Side-chain changes in a minibinder against an archaeal KaiC-like protein

The target was a KaiC-like domain-containing protein from Archaea, possibly a single domain of it. The site comprised a strand, neighbouring helices and the surrounding loops.

Target sequence: MNLKIEDELKKLPKDFIVLTIVPSEHYSETNLKLLDFLIKKGNGTYITINKPYNSLIKNLKEKGLSLDNLYFIDCITKELRESTLGENCSFIESPQDLTGVAIALDSIFKKDDHNFIYLDSIDTLGIYNDSEKLIKFFHFLTGKIKLHNLSGAIIGVHEETDKKVISKLTQFCDKVIDLT

Starting binder, 94 residues: MRIIKLRVYLNDDGNLILIIIDKDEDTGEETIETIEVEPGIKDIPSDPFDVYQAIGDKLMEIIDGLGLKIDRVRSYQDEDGKYIIDLIKEIKNN

Predicted structure:
Amino acid sequence: MNLKIEDELKKLPKDFIVLTIVPSEHYSETNLKLLDFLIKKGNGTYITINKPYNSLIKNLKEKGLSLDNLYFIDCITKELRESTLGENCSFIESPQDLTGVAIALDSIFKKDDHNFIYLDSIDTLGIYNDSEKLIKFFHFLTGKIKLHNLSGAIIGVHEETDKKVISKLTQFCDKVIDLT
Amino acid sequence: MRIIKLRVYLNDDGNLILIIIDKDEDTGEETIETIEVEPGIKDIPSDPFDVYQAIGDKLMEIIDGLGLKIDRVRSYQDEDGKYIIDLIKEIKNN
Repeated sequence: MNLKIEDELKKLPKDFIVLTIVPSEHYSETNLKLLDFLIKKGNGTYITINKPYNSLIKNLKEKGLSLDNLYFIDCITKELRESTLGENCSFIESPQDLTGVAIALDSIFKKDDHNFIYLDSIDTLGIYNDSEKLIKFFHFLTGKIKLHNLSGAIIGVHEETDKKVISKLTQFCDKVIDLT
Repeated sequence: MRIIKLRVYLNDDGNLILIIIDKDEDTGEETIETIEVEPGIKDIPSDPFDVYQAIGDKLMEIIDGLGLKIDRVRSYQDEDGKYIIDLIKEIKNN
């Protein structure tokens, strides 16, 4: 069954926090459609756990997306022992350092006119963090998004995401788009 | 390359310690400034995330006052159980 994510996104209010659950075979397509929708809202931050910054920006450029309004928080490049050189990116030493992610987010909130935060993805972050740490972090994240009147999107691959984390995120988010 | 590191932790009295290390890796020149901010917190949480929640507003005020874009972040506990935050700015050239 193919639910059209574009139609669901059109229904969202001005400020939202949306949880998107996707089958693994549709992750790449859904990720691009979500990001394309978000960048039309203005400036935003892309938190990547599964894609090193350099690979991510190359792929997005090849797909025709403008990067002008994007800042990045990269949680994986240092873990893979790759170079951490890049403009418009903050590098977190380890995807296990959720406190480091929170610090980077707060420093961004203080400085910029941001419109959205996008987290990609729950399942890859779950490789490095137990469910209790994730739930505490996501409660912080969704609370800050609301406090600063931003929009938020969080994507997770259904087959790889802990059901308890999904259950709690459903409570923290305004909407769930379930494409399974 | 020039590295500015802001290292942040709570001392035994619960006061916030900031160490600003400014090092030019090409020349080896280094300056170190230490600032202690009082009053601190009485009961230091054992969970690193809770420590950040307790000091985060003050830390963000300091970062904003210094005008730092943070290139790298790490947080960890040292051998004594102290929670350390390192904020790193890298500056090319000059």

All structures were predicted, and all shifts in binding were computed from them rather than measured. Each mutant was made from and compared with the template, meaning the best design so far, and only improvements were carried forward.

1. Changing lysine 69 to leucine and serine 75 to alanine was predicted to reduce affinity greatly. On binder strand 4, Ala75 kept the backbone hydrogen bond to target Asp97 and met target Thr99, but lacked the hydroxyl that had also bonded the aspartate. Loop position 69 only grazed the target with either side chain, while binder Phe49 and Tyr52 lost some packing. The missing hydrogen bond may have contributed.

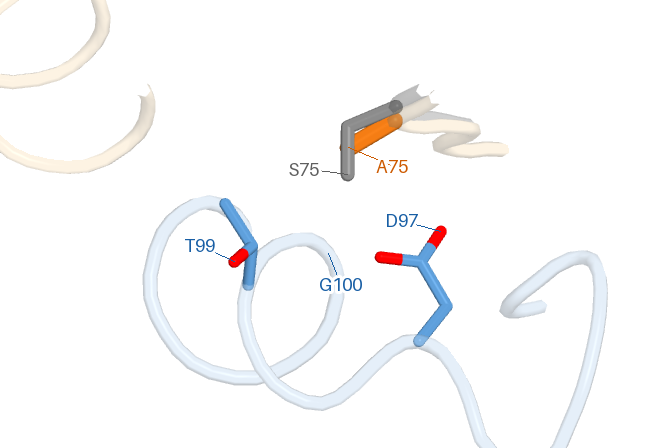
Serine 75 to alanine is shown near target Asp97, Thr99 and Gly100, with the old side chain gray, the new one orange and target residues blue. Here and below, any dashes link polar atoms that lie close in one sampled model; the discussion ignores those that don't recur across predictions.

2. Introducing phenylalanine 49 to leucine and isoleucine 70 to leucine gave no clear shift in modelled binding. On binder helix 1, Leu49 retained target Lys136, lost packing against target Thr99, Ala102 and Phe140, and formed a backbone hydrogen bond to that threonine. Binder loop residue Leu70 reached target Ser107, perhaps offsetting the loss of the ring.

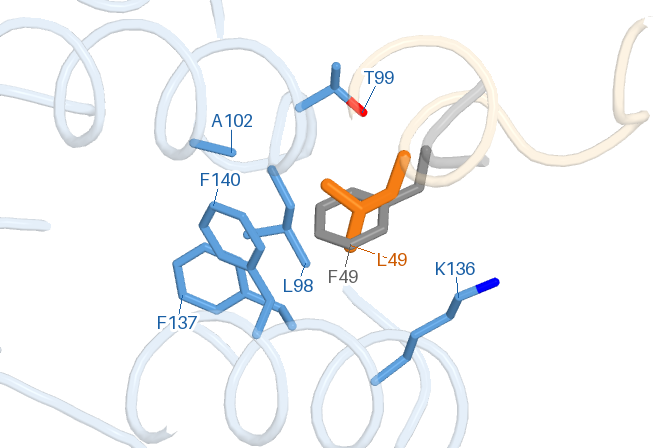
Phenylalanine 49 to leucine is shown with target Thr99, Ala102, Lys136 and Phe140.

3. Changing proline 39 to alanine and lysine 89 to arginine made the design bind better in the prediction, and it became the template. Neither position, in a loop and strand 5 respectively, touched the target steadily before or after, and binder Tyr83 lost contact with target Thr99. The contacts did not explain the gain.

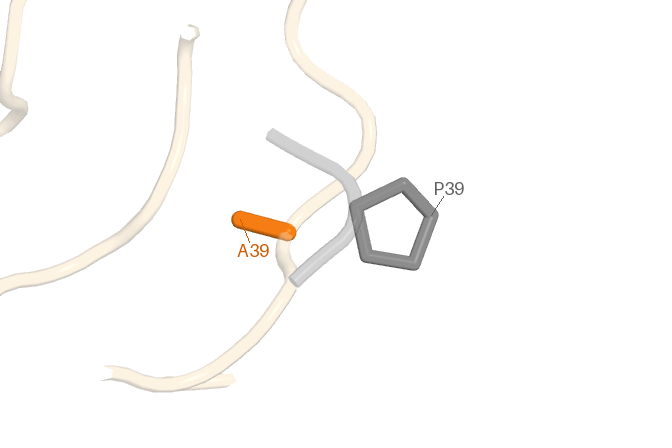
Proline 39 to alanine is shown with the old binder laid onto the new pose and no target residue close enough to draw.

4. For arginine 72 to isoleucine with arginine 74 to lysine, computed binding persisted essentially unchanged. On strand 4, Ile72 removed a positive charge beside target Lys78 but made only glancing contacts, and Lys74 lay against target Glu93 as arginine had. Neither arginine appeared essential in this template.

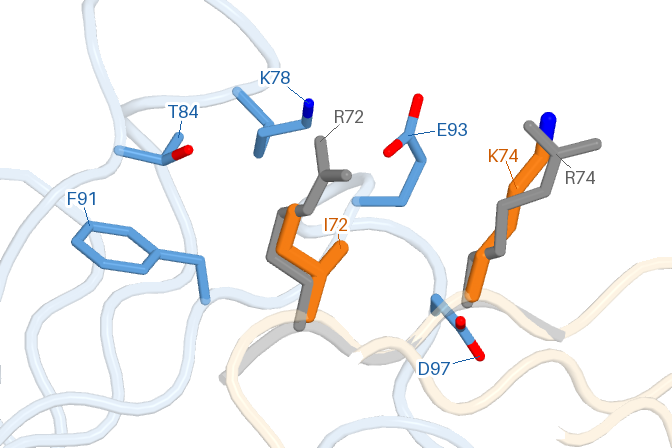
Arginine 72 to isoleucine and arginine 74 to lysine are shown with target Lys78, Phe91 and Glu93.

5. With the template as baseline, lysine 69 to leucine plus aspartate 71 to threonine lowered predicted affinity. Leu69 lost the lysine's hydrogen bond to the backbone of target Glu87, whereas Thr71 on strand 4 kept its backbone pairing with target Phe91. The lost bond possibly mattered, despite a new salt bridge from binder Arg72 to target Glu93.

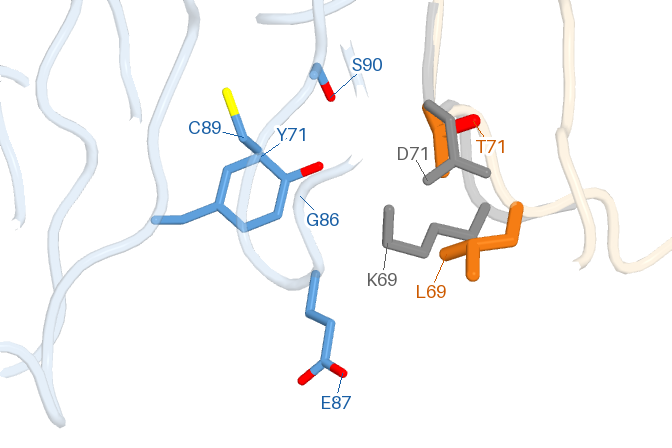
Lysine 69 to leucine and aspartate 71 to threonine are shown with target Tyr71, Glu87 and Ser90.

6. Aspartate 71 to methionine with arginine 74 to isoleucine was predicted to reduce affinity relative to the template. Met71 still paired with the backbone of target Phe91, and Ile74 still rested on target Glu93. Both changes replaced charged side chains with hydrophobic ones, but the contacts offered no clear cause for the decline.

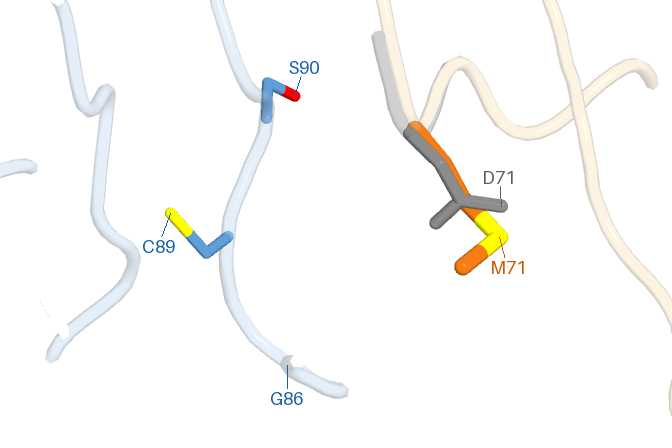
Aspartate 71 to methionine is shown with target Gly86, Cys89 and Ser90.

7. Introducing aspartate 50 to arginine and methionine 60 to aspartate produced a large decline in modelled binding. With these helix 1 changes, binder positions 47 and 50 both lost their salt bridges to target Lys136. Met60 had lain against target Ile103, Asp106, Ser107 and Lys110, whereas Asp60 put a negative charge beside that aspartate. Mismatched charges and lost packing probably both contributed.

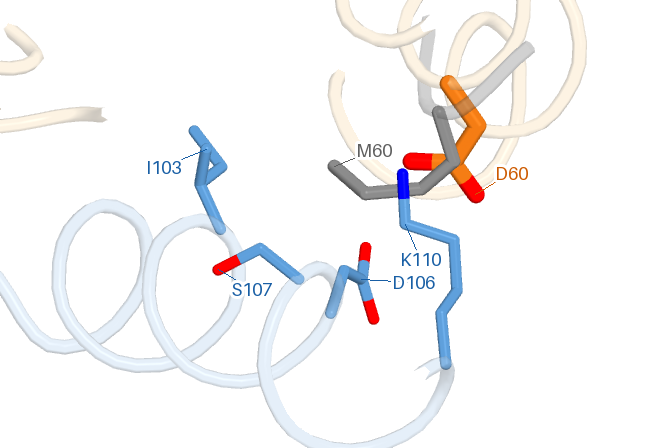
Methionine 60 to aspartate is shown with target Ile103, Asp106, Ser107 and Lys110.

8. Changing arginine 72 to isoleucine and valine 73 to lysine made predicted binding far worse, and the mutant could not be placed reliably. Val73 on strand 4 had paired with the backbone of target Phe91 and Glu93, its side chain nestling against target Ile92, Gly100 and Ile103. Since Ile72 was tolerated in mutant 4, a charge in this hydrophobic patch was the likelier cause, though it was not tested alone.

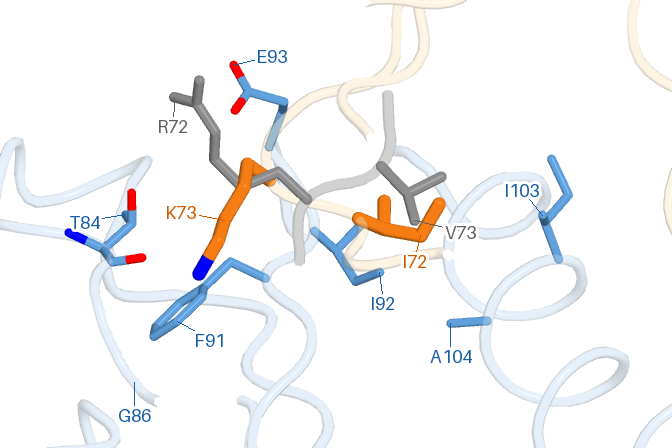
Arginine 72 to isoleucine and valine 73 to lysine are overlaid on the earlier pose near target Phe91, Ile92 and Ile103.

9. For methionine 1 to glutamate with arginine 72 to leucine, computed binding stayed about level. The binder's first residue lost a marginal contact with target Leu85. Leu72 replaced the like-charge encounter with packing against target Lys78, Phe91 and Ile92, without evident net benefit.

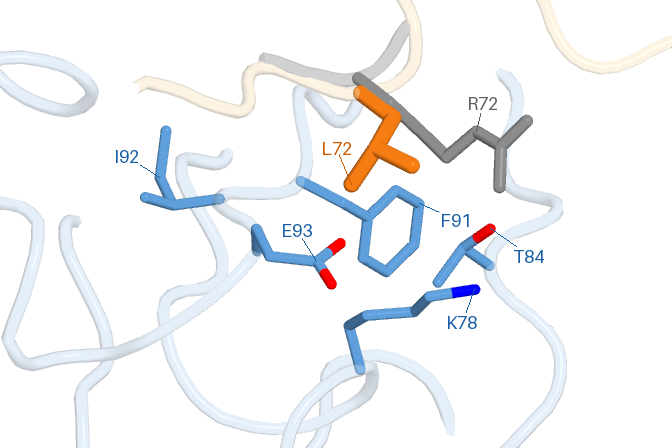
Arginine 72 to leucine is shown with target Lys78, Phe91 and Ile92.

10. Against the template, alanine 54 to leucine plus glutamate 90 to isoleucine raised predicted affinity, and both were carried forward. Position 54 on helix 1 had no steady target contact in either form. On strand 5, Ile90 settled against target Leu85, which glutamate had only brushed, plausibly a better hydrophobic match. Binder Lys69 also gained packing with target Tyr71 and hydrogen bonds to the backbone of target Gly86 and Cys89.

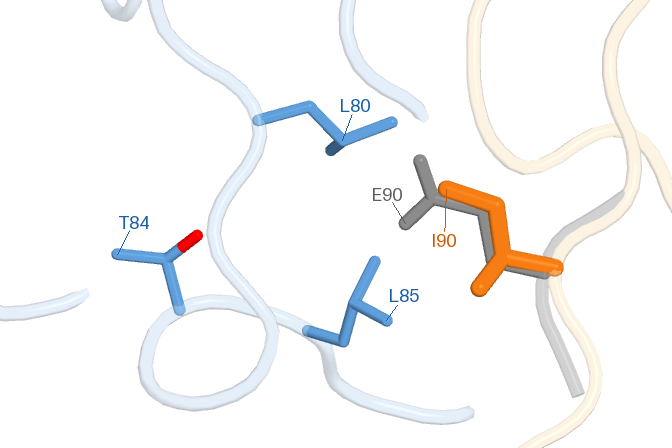
Glutamate 90 to isoleucine is shown with target Leu80, Thr84 and Leu85.

11. Phenylalanine 49 to alanine with isoleucine 90 to valine was predicted to reduce affinity sharply, leaving no dependable model of the complex. Phe49 had contacted target Leu98, Thr99, Lys136, Phe137 and Phe140, and Ile90 had contacted target Leu85. Shortening both side chains presumably removed hydrophobic packing in separate patches.

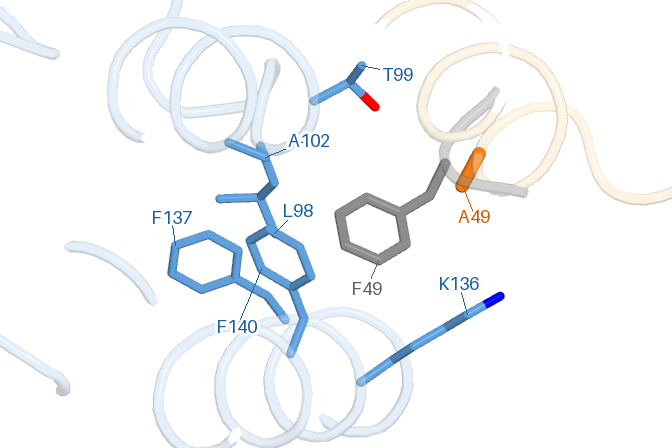
Phenylalanine 49 to alanine is shown with target Leu98, Lys136, Phe137 and Phe140.

12. Introducing isoleucine 35 to glutamate and aspartate 80 to asparagine brought no appreciable shift in modelled binding. Consistent with this, neither position, in strand 3 and a loop respectively, engaged the target steadily before or after.

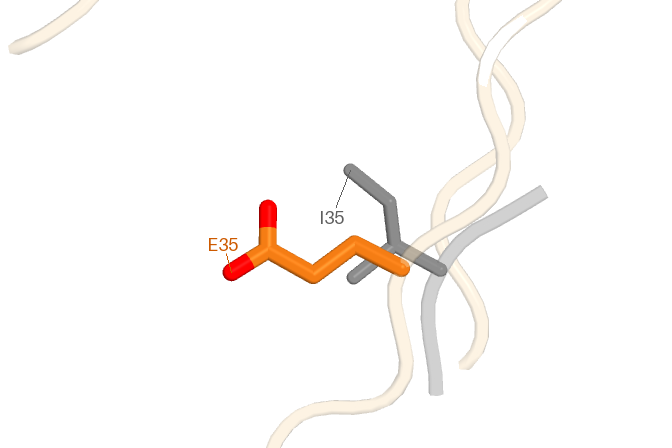
Isoleucine 35 to glutamate is shown with no target residue near enough to draw.

13. Changing phenylalanine 49 to isoleucine and arginine 89 to lysine made the design bind far worse in the prediction. Ile49 kept target Thr99, Lys136 and Phe140 but no longer reached target Leu98 or Phe137. Lys89 lacked the salt bridge that Arg89 made to target Glu87 in this template. Either loss could have contributed.

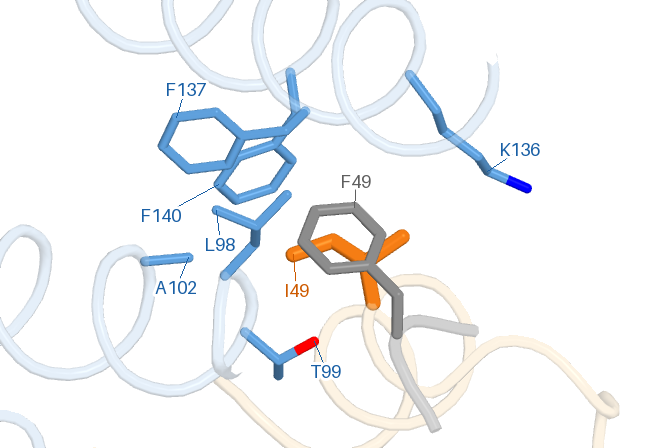
Phenylalanine 49 to isoleucine is shown with target Leu98, Thr99, Phe137 and Phe140.

14. For serine 46 to glutamate with tyrosine 83 to leucine, computed binding improved, and the mutant became the template. Loop position 46 remained without steady contact, and Leu83 on strand 5 touched target Thr99 as tyrosine had. Binder Asp71 gained contact with target Leu85, while binder Lys69 lost target Tyr71. These rearrangements left the gain unexplained.

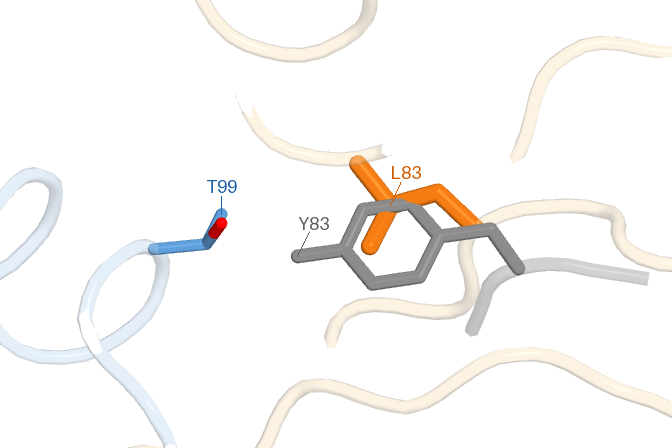
Tyrosine 83 to leucine is shown with target Thr99.

15. Relative to the template, phenylalanine 49 to leucine plus valine 73 to serine greatly lowered predicted affinity, and the binder's placement became uncertain. Leu49 had been tolerated in mutant 2, on another background. A small polar serine probably suited target Ile92 and Ile103 poorly, perhaps compounding the loss of the ring beside target Phe137 and Phe140.

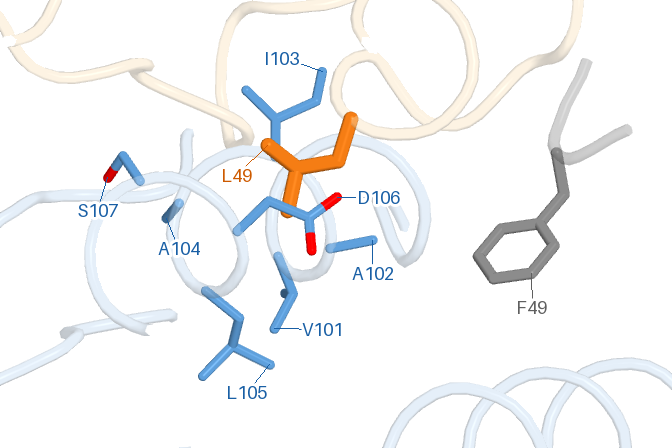
Phenylalanine 49 to leucine is overlaid on the earlier pose, with target Val101 through Ser107 drawn.

16. Valine 73 to isoleucine with lysine 92 to aspartate was predicted to roughly preserve affinity. Ile73 kept the valine's contacts and added target Ala104. In the binder's terminal loop, Asp92 gave up the lysine's contacts with target Glu82 and Leu85 and brought a like charge near that glutamate. The effects may have cancelled, or both may have been small.

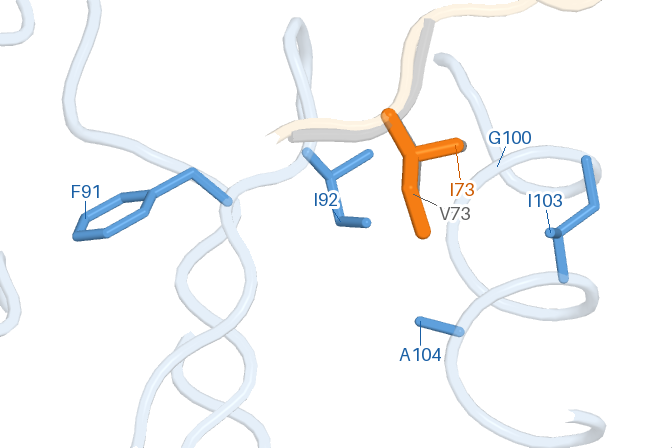
Valine 73 to isoleucine is shown with target Ile92, Gly100, Ile103 and Ala104.

17. Introducing aspartate 71 to leucine and arginine 72 to asparagine gave a decline in modelled binding. Leu71 kept the backbone pairing but lost target Leu85. In this template Arg72 had bonded the backbone of target Lys78, lain against target Leu80 and Phe91, and formed a salt bridge with target Glu93. The shorter, neutral Asn72 only skimmed the surface, which may partly explain the decline.

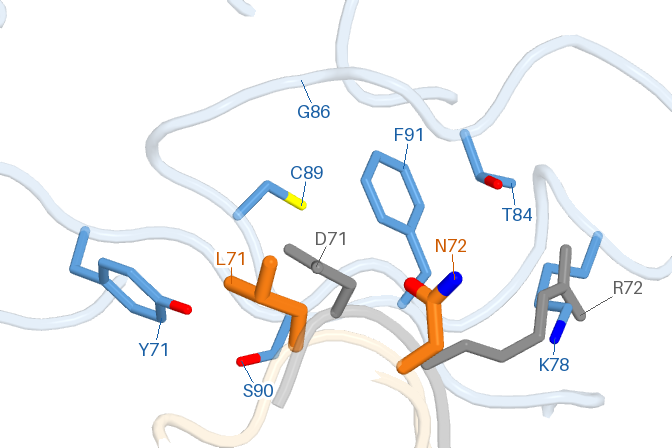
Aspartate 71 to leucine and arginine 72 to asparagine are shown with target Lys78, Thr84 and Phe91.

The best design was mutant 14, predicted to bind far better than the start, with a confidently modelled interface. It carried Ala39, Glu46, Leu54, Leu83, Arg89 and Ile90.

Final binder: MRIIKLRVYLNDDGNLILIIIDKDEDTGEETIETIEVEAGIKDIPEDPFDVYQLIGDKLMEIIDGLGLKIDRVRSYQDEDGKLIIDLIRIIKNN

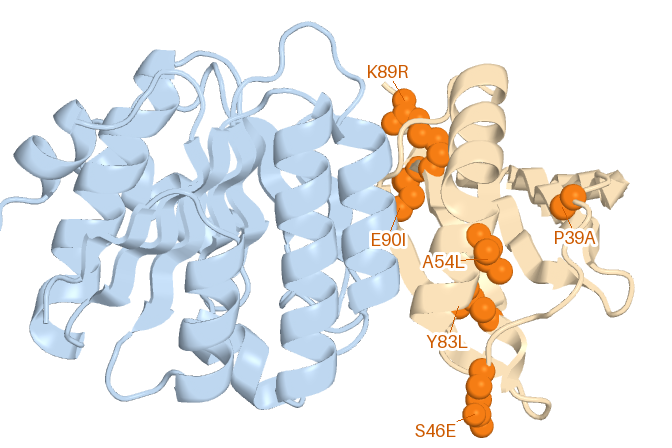
The final complex is shown with the target pale blue, the binder pale orange and side chains differing from the start as orange spheres.

Overall, the predictions favored a binder whose strand 4 paired with the backbone of target Phe91 and Glu93, with valine or isoleucine at binder position 73 facing target Ile92 and Ile103. Nearby, they favored keeping binder Lys69, Asp71 and a hydroxyl at position 75 for target Asp97. Binder position 72 accepted hydrophobic residues in an earlier template, although arginine was well connected in the best design.

In and beside helix 1, the favored arrangement set binder Phe49 against target Phe137 and Phe140, acidic residues 47 and 50 by target Lys136, and binder Tyr52 and Met60 along the target helix bearing Asp106. A hydrophobic binder residue 90 appeared to suit target Leu80 and Leu85. The predictions disfavored mutants with a polar or charged residue at binder position 73, alanine or isoleucine at 49, or like charges facing target Lys136 and Asp106. Because every mutant combined two changes, these single-position preferences remained inferences.